# Questions at an Interface: A Nanobody Meets a DUF4265 Protein

The target is a DUF4265 domain-containing protein from Cronobacter.

Target sequence: MLNNSAFDSQYIKATYHLNQDDDGYELDNIPFFVYGVSKGDVLAFQKNKDEFVASSVLKNNGHSTMRMYMNVEHRKNAVIYALQLLGGFTNSAVTSPLFSLDIPPEISFAAIDRFLKEKMNEGILDYEDACLQHAGIDAERIKQCKALINIKYFNH

Starting binder, a nanobody numbered straight along its chain: QVQLVESGGGLVQAGGSLRLSCAASGSSFIPLRAGWYRQAPGKERELVAAIFQSGRTRYADSVKGRFTISRDNAKNTVYLQMNSLKPEDTAVYYCNFITEDLSTPVNLTGSYWGKGTPVTVSS

Predicted structure:
């Protein structure tokens, strides 16, 4: 039934690819709206009536995810380019000031965070944490990020 | 489709206060971010204040301590309290909502703008 086809639900309608095995599916896209999951995480799915929904994260794979809200919209492409030079990957809708950022485990979270904080202080963007998996991140920041997982995006 | 209607602008003397309101219709969702921008003639539009779905707020340095953004989710309304107004605060103020756009699977956000409400601060 499930294979490499896109799995679509009302709350995680961002395109995603799953690398299937019997008990879990690896997310191969940058999540757009959900909290608490990143590209590379292994998810469990359950059938709930007529839909197939993600029920839990079985394994984290070290990626962190952030969301950027551009305040100076014509600077969006330059910011994306700079983030790509730092080793991040982005998922962006053409007409939206919002985009998401994947930070692979081998890429410096601190360097990206410093760049984003600089642009926020300049008034160019705001950003928020969607999923933090890198080592060395402040414990209170991780706690605040985990509190957002109670949002319904992850449930049916 | 979200429609945003600003109110509360006008003419005020320096040192005075104004409260802007932005009422949203056509949606019961709490936006991912709601904010106020301003644009003076000949200048780029700039963010003044934002409030996120989480309740976190952000302010431009030029207004910190003087302006306060807040929201009333029951009324779908976002407010900007502007105190200690200065002539350089003179601008057209626009509210902006960033929401989920569930109408398409590709473009999952909507960015909606009000028509703007002019604020003039005289010296």

Every verdict on binding below comes from a computed prediction of the interface, and the structures are modelled too; nothing here was measured.

## 1. Pro105 and Ser111

Take tyrosine in place of Pro105 and leucine in place of Ser111, both in CDR3. Is the pair an upgrade on the reference, meaning the best design so far?

No, a predicted downgrade, so the starting design remains the reference. There, Pro105 has no steady contact with the target, while Ser111 packs on the target's Pro97. The mutant gives no pose worth trusting, so its new contacts can't be read. Perhaps the added bulk fits poorly, but the two swaps aren't separated.

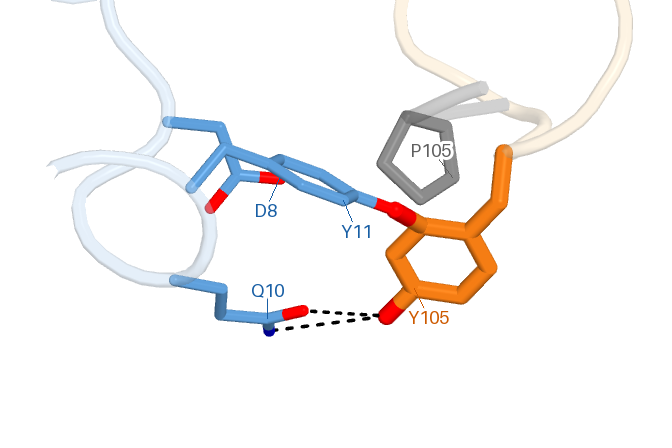
Tyrosine in place of Pro105, with the target's Asp8, Gln10 and Tyr11. These views use one predicted model apiece and draw its polar contacts as dashes; the description keeps to bonds found in a majority of the models.

## 2. Thr109

Following valine in place of Thr109, in CDR3, how does the binder compare with the reference in its binding to the target?

It is predicted to bind comparably, and the reference stays put. Thr109 packs on the target's Phe32, Phe33 and Leu98 and hydrogen-bonds to Ser96. Valine gives up that hydrogen bond but still packs on all four residues. A plausible reading is that greasy contact makes up for the lost polar one.

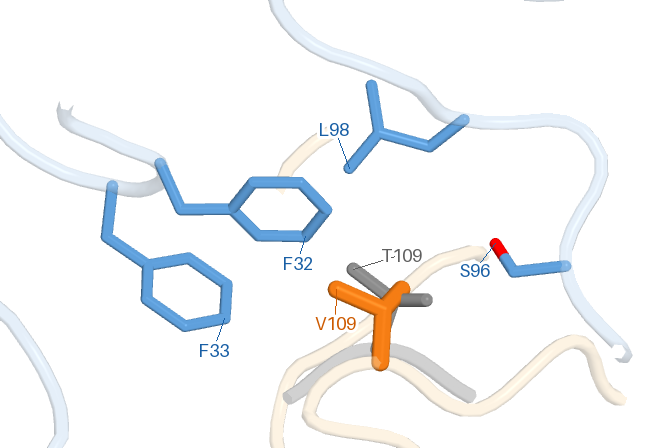
Valine in place of Thr109, with the target's Phe32, Phe33, Ser96 and Leu98.

## 3. Gln53, Ser54, Arg56 and Thr109

Now three CDR2 swaps join in: arginine in place of Gln53, asparagine in place of Ser54 and serine in place of Arg56, again with valine in place of Thr109. Tell me whether they affect how the binder binds the target.

They seem to: predicted binding improves, and all four swaps carry forward. Gln53 and Ser54 had only glancing contacts. Arg53 now packs on the target's Tyr35, and its backbone hydrogen-bonds there; Asn54 also packs on Tyr35, and its side chain hydrogen-bonds to the backbone of Gln144. Ser56 loses Arg56's hydrogen bond to the backbone of Tyr127. Valine alone was neutral, so the gain probably owes more to CDR2, though its three swaps aren't separated.

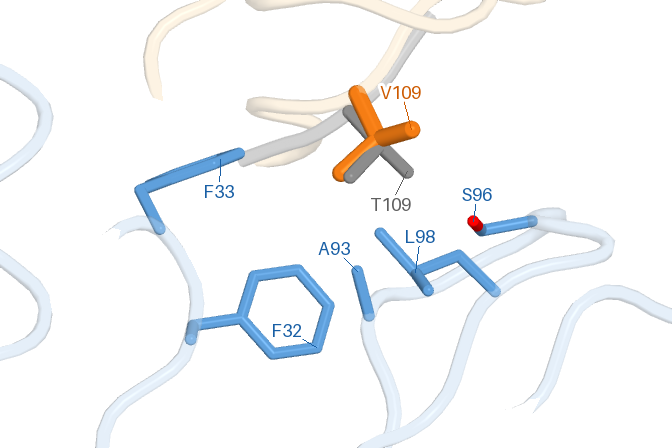
Valine in place of Thr109, with the target's Phe32, Phe33, Ala93, Ser96 and Leu98.

## 4. Phe52 and Thr99

Is leucine in place of Phe52, in CDR2, with serine in place of Thr99, in CDR3, deleterious to binding of the target?

Yes, strongly deleterious by prediction, and neither swap is kept. In the reference, Phe52 packs on the target's Tyr69 and Glu128, while Thr99 touches nothing steadily. The mutant's pose can't be relied on. Losing the aromatic ring beside Tyr69 is the likelier cause, but the pair was tried together.

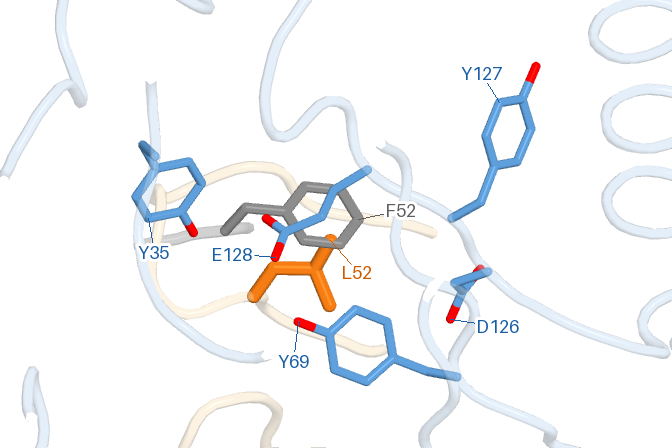
Leucine in place of Phe52, with the target's Tyr35, Tyr69, Asp126, Tyr127 and Glu128.

## 5. Ser28, Arg33, Arg53 and Leu108

Consider asparagine in place of Ser28 and histidine in place of Arg33, both in CDR1, glycine in place of Arg53 in CDR2, and asparagine in place of Leu108 in CDR3. An upgrade?

No, a predicted downgrade; the reference holds. Arg33 packs on the target's Tyr69 and forms a salt bridge with Asp126. His33 sits against Phe33 and Leu98 instead, without the salt bridge. Gly53 loses the contacts with Tyr35, having no side chain to pack there. Positions 28 and 108 have little contact before or after. The blame can't be divided, though the lost charge pairing is a reasonable suspect.

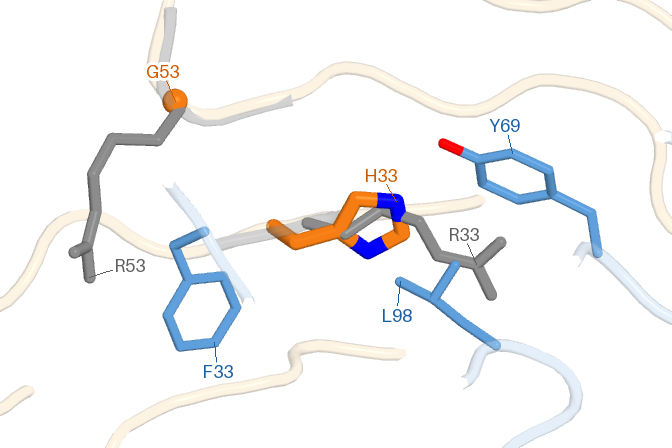
Histidine in place of Arg33 and glycine in place of Arg53, with the target's Phe33, Tyr69 and Leu98.

## 6. Arg33, Phe52, Glu100 and Asn107

Following glutamine in place of Arg33, glycine in place of Phe52, and, in CDR3, aspartate in place of Glu100 and isoleucine in place of Asn107, how does the binder compare with the reference?

It is predicted to bind far worse, and nothing carries forward. The reference has Arg33 paired with the target's Asp126, Phe52 against Tyr69 and Glu128, and Glu100 against Phe33; Asn107 only grazes Ala93. The mutant settles into no credible pose. Glutamine lacks arginine's charge and glycine lacks any ring, which may explain the fall, but no single swap can be blamed.

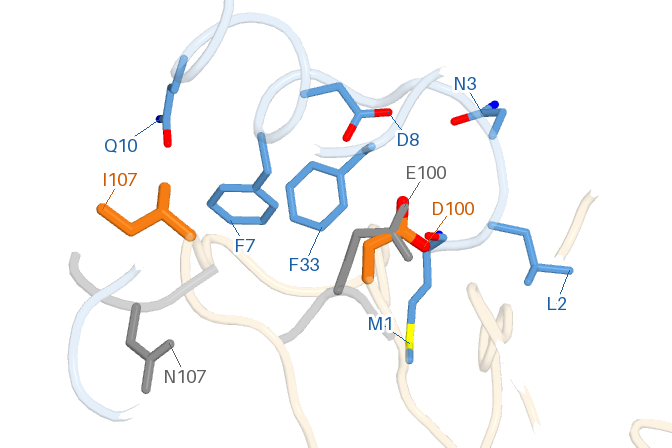
Isoleucine in place of Asn107 and aspartate in place of Glu100, with the target's Met1, Leu2, Asn3, Phe7, Asp8, Gln10 and Phe33.

## 7. Val106

Tell me whether aspartate in place of Val106, in CDR3, affects how the binder binds the target.

It seems to: predicted binding improves, and Asp106 joins the reference. Val106 merely grazes the target's Tyr11. Asp106 packs on Val94 in a shifted pose, while the binder's Tyr37 stops packing on Asn71. An acid beside a valine is no obvious gain, so these contacts don't explain the result.

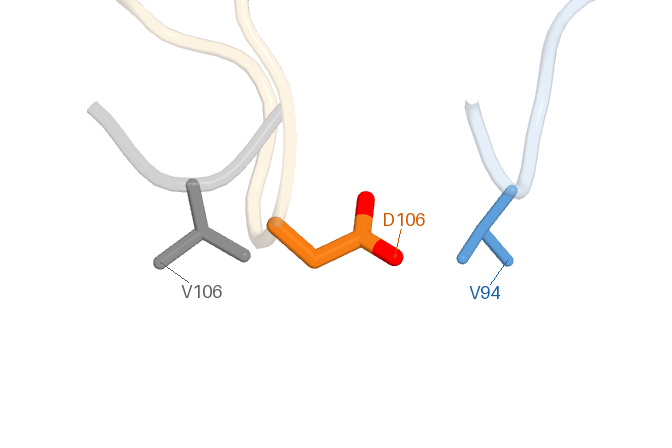
Aspartate in place of Val106, with the target's Val94.

## 8. Leu32, Asn54, Asn107 and Leu108

Is this set deleterious to binding: isoleucine in place of Leu32 in CDR1, tryptophan in place of Asn54 in CDR2, and serine in place of Asn107 with phenylalanine in place of Leu108 in CDR3?

Yes, deleterious by prediction, so the reference stands. Trp54 leaves the target's Tyr35 for Asp126, Tyr127 and Glu128. Ile32 loses its packing on Phe33, Ser107 makes only light contacts, and Phe108 packs on Tyr11 as well as Phe33. Meanwhile Arg33 loses its salt bridge with Asp126. New aromatic contacts may not repay that lost charge pairing, but the swaps came together.

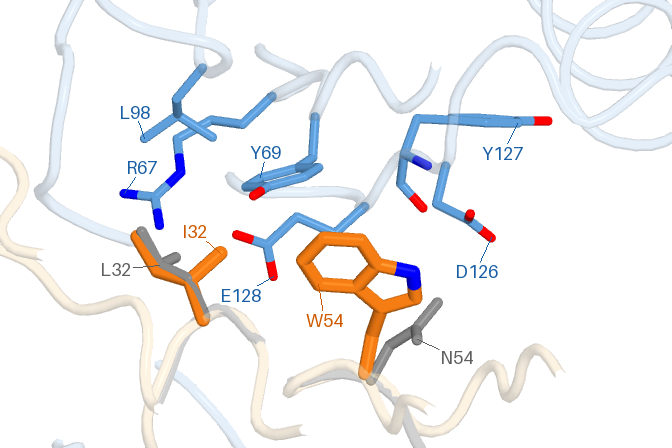
Tryptophan in place of Asn54 and isoleucine in place of Leu32, with the target's Arg67, Tyr69, Leu98, Asp126, Tyr127 and Glu128.

## 9. Ala34 and Glu100

Is serine in place of Ala34, in CDR1, with leucine in place of Glu100, in CDR3, an upgrade?

Yes, a predicted upgrade, and both swaps carry forward. Position 34 has no steady target contact before or after. Glu100 packs on the target's Tyr11 and Phe33; Leu100 keeps only Phe33. An uncharged, greasy side chain plausibly suits that aromatic neighbor better than an acid does. The pose also shifts, bringing Leu32 onto Tyr69, and serine's share remains unknown.

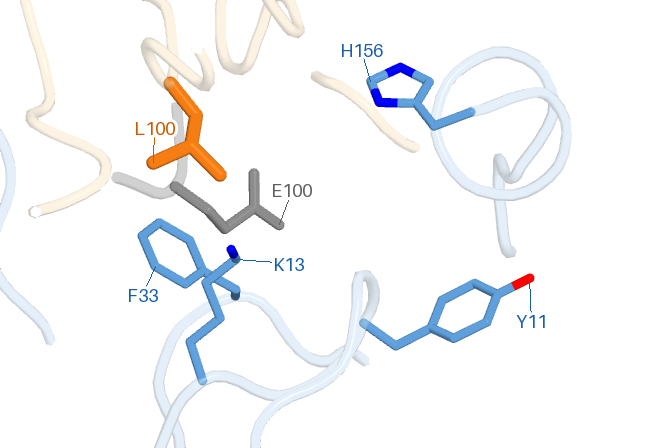
Leucine in place of Glu100, with the target's Tyr11, Lys13, Phe33 and His156.

## 10. Ser34, Arg53, Asn54 and Asp106

Following alanine in place of Ser34, glutamine in place of Arg53, serine in place of Asn54 and tyrosine in place of Asp106, how does the binder compare with the reference?

It is predicted to bind far worse, and the reference is unchanged. Arg53 hydrogen-bonds to the backbone of the target's Phe33 and packs on Tyr35; Gln53 makes only faint contacts. Ser54 moves to Leu148, giving up Asn54's packing on Tyr35 and its backbone hydrogen bond there. Tyr106 just skims Phe7 and Asp8, and Ala34 touches nothing steadily. The shorter CDR2 side chains may hold Tyr35 less well, though the swaps aren't separated.

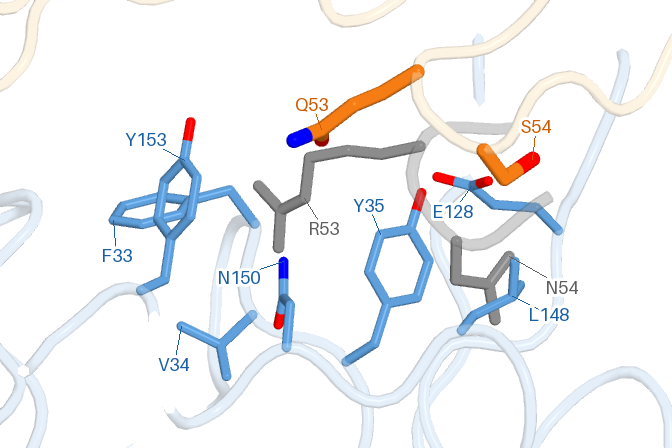
Glutamine in place of Arg53 and serine in place of Asn54, with the target's Phe33, Val34, Tyr35, Glu128, Leu148, Asn150 and Tyr153.

## 11. Phe52, Arg53, Asn54 and Gly55

Tell me whether a greasier CDR2 affects binding: leucine in place of Phe52, alanine in place of Arg53, and leucine in place of both Asn54 and Gly55.

It seems to: predicted binding weakens greatly, and no swap is kept. The reference has Phe52 against the target's Tyr69, Asp126, Tyr127 and Glu128, with Arg53 and Asn54 at Tyr35. Gly55 has no steady contact. The mutant offers no reliable pose. Greasiness alone apparently can't replace the ring and polar groups, although four simultaneous swaps leave the main culprit open.

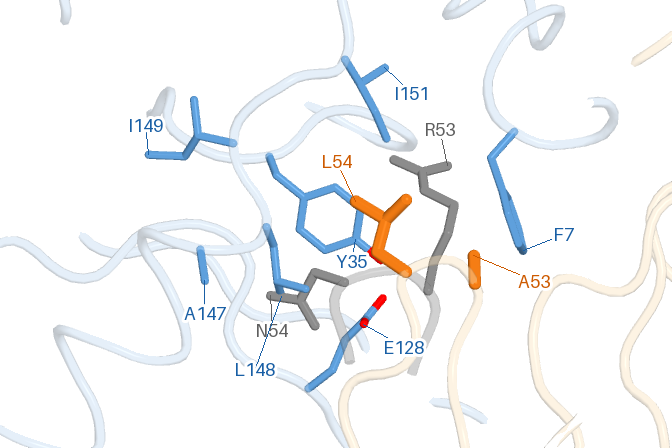
Leucine in place of Asn54 and alanine in place of Arg53, with the target's Phe7, Tyr35, Glu128, Ala147, Leu148, Ile149 and Ile151.

## 12. Arg53, Ser56, Arg58 and Tyr59

Is it deleterious to put tryptophan in place of Arg53, isoleucine in place of Ser56, histidine in place of Arg58 and asparagine in place of Tyr59, all in CDR2?

Yes, severely deleterious by prediction; the reference remains. Trp53 packs on the target's Phe7 and Tyr35 but loses the hydrogen bond to Phe33's backbone. Ile56 gains packing on Gln144. His58 hydrogen-bonds to Asp126, yet gives up Arg58's salt bridge with Asp129, its packing on Met120 and Tyr127, and its hydrogen bond to Tyr127's backbone. Asn59 loses a faint touch on Met120. Lost positive charge near the target's acids is a likely factor, not an isolated one.

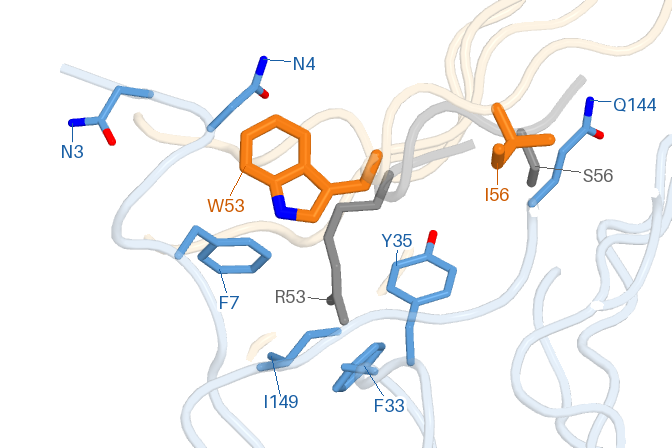
Tryptophan in place of Arg53 and isoleucine in place of Ser56, with the target's Asn3, Asn4, Phe7, Phe33, Tyr35, Gln144 and Ile149.

## 13. Tyr59 and Leu100

Is histidine in place of Tyr59, with glutamine in place of Leu100, an upgrade?

No, a predicted downgrade, and neither is adopted. Gln100 still packs on the target's Phe33, as Leu100 does, but a polar side chain may suit that ring less well. His59 loses a slight contact with Met120. The shifted pose also costs Leu47 its packing on Met120, so the cause stays shared.

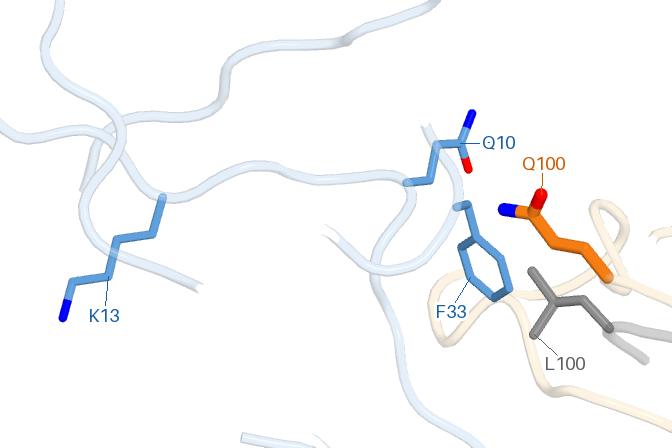
Glutamine in place of Leu100, with the target's Gln10, Lys13 and Phe33.

## 14. Thr99

Following isoleucine in place of Thr99, in CDR3, how does the binder compare with the reference?

It is predicted to bind comparably, and Thr99 stays. Neither side chain has a steady contact with the target, which fits the lack of effect.

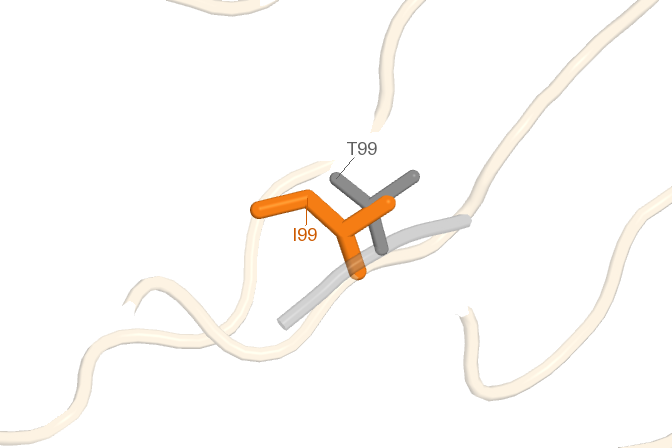
Isoleucine in place of Thr99, with no target residue close enough to be drawn.

## 15. Arg33

Tell me whether tyrosine in place of Arg33, in CDR1, affects how the binder binds the target.

It seems to: predicted binding weakens, and Arg33 stays. Tyr33 still packs on the target's Tyr69 and Asp126 and hydrogen-bonds to Asp126. It loses the salt bridge there and the hydrogen bond to Asn71. With only one swap made, the drop belongs to this position, and the missing positive charge is the natural suspect.

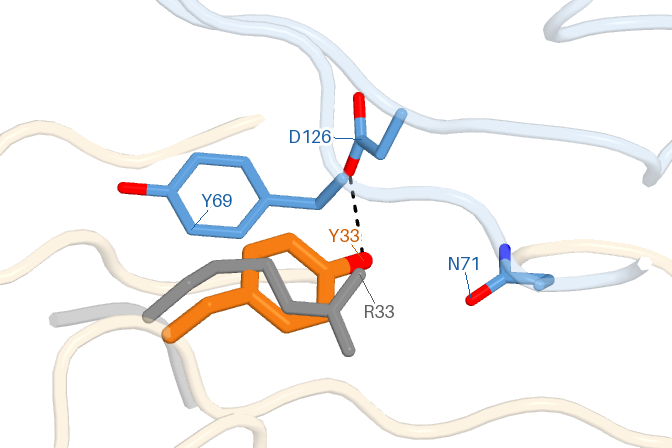
Tyrosine in place of Arg33, with the target's Tyr69, Asn71 and Asp126.

## 16. Thr104 and Gly110

Is serine in place of Thr104, with leucine in place of Gly110, both in CDR3, deleterious to binding of the target?

No, it is neutral by prediction, and the reference keeps its original residues. Neither position steadily touches the target before or after, so little change is unsurprising.

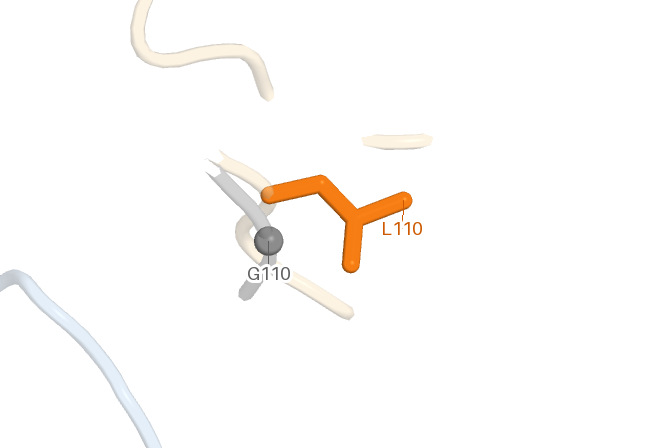
Leucine in place of Gly110, with no target residue close enough to be drawn.

## What this target wants from a binder

The best design overall is the reference carrying Ser34, Arg53, Asn54, Ser56, Leu100, Asp106 and Val109. It is predicted to bind far better than the start.

Final binder sequence: QVQLVESGGGLVQAGGSLRLSCAASGSSFIPLRSGWYRQAPGKERELVAAIFRNGSTRYADSVKGRFTISRDNAKNTVYLQMNSLKPEDTAVYYCNFITLDLSTPDNLVGSYWGKGTPVTVSS

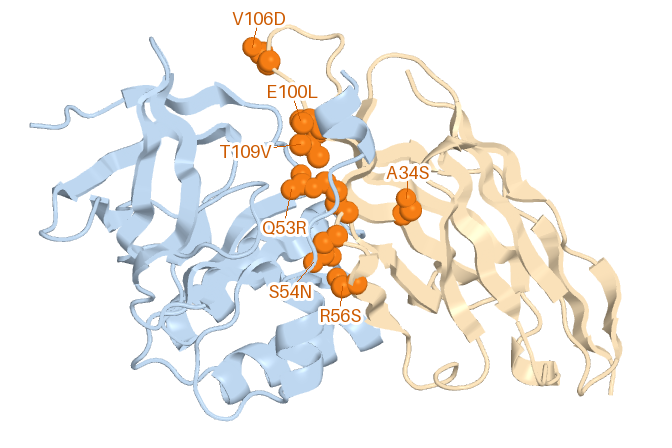
The whole final complex, target pale blue and binder pale orange, with side chains that differ from the start as orange spheres.

The predictions favor a positive charge at position 33, facing the target's Asp126: tyrosine alone weakens binding there, and histidine and glutamine appear only in weaker mutants. They favor arginine at 58 too, near Asp129, though histidine was tried only in company.

Position 52 appears to want an aromatic ring against Tyr69; leucine and glycine both accompany large losses. Beside it, Arg53 and Asn54 hold Tyr35. Every replacement tried for this pair, small, greasy or bulky, falls in a weaker mutant, always alongside other swaps.

Against Phe33, position 100 seems to prefer leucine to an acid or glutamine, again with shared credit. Position 109 accepts threonine or valine. Asp106 helps on its own, for reasons the contacts leave unclear.

What to avoid, then, is trading away the charge at 33 or the ring at 52, or assuming that more greasy surface will compensate. Positions without steady contacts, such as 99, offer little to gain from the swaps tried.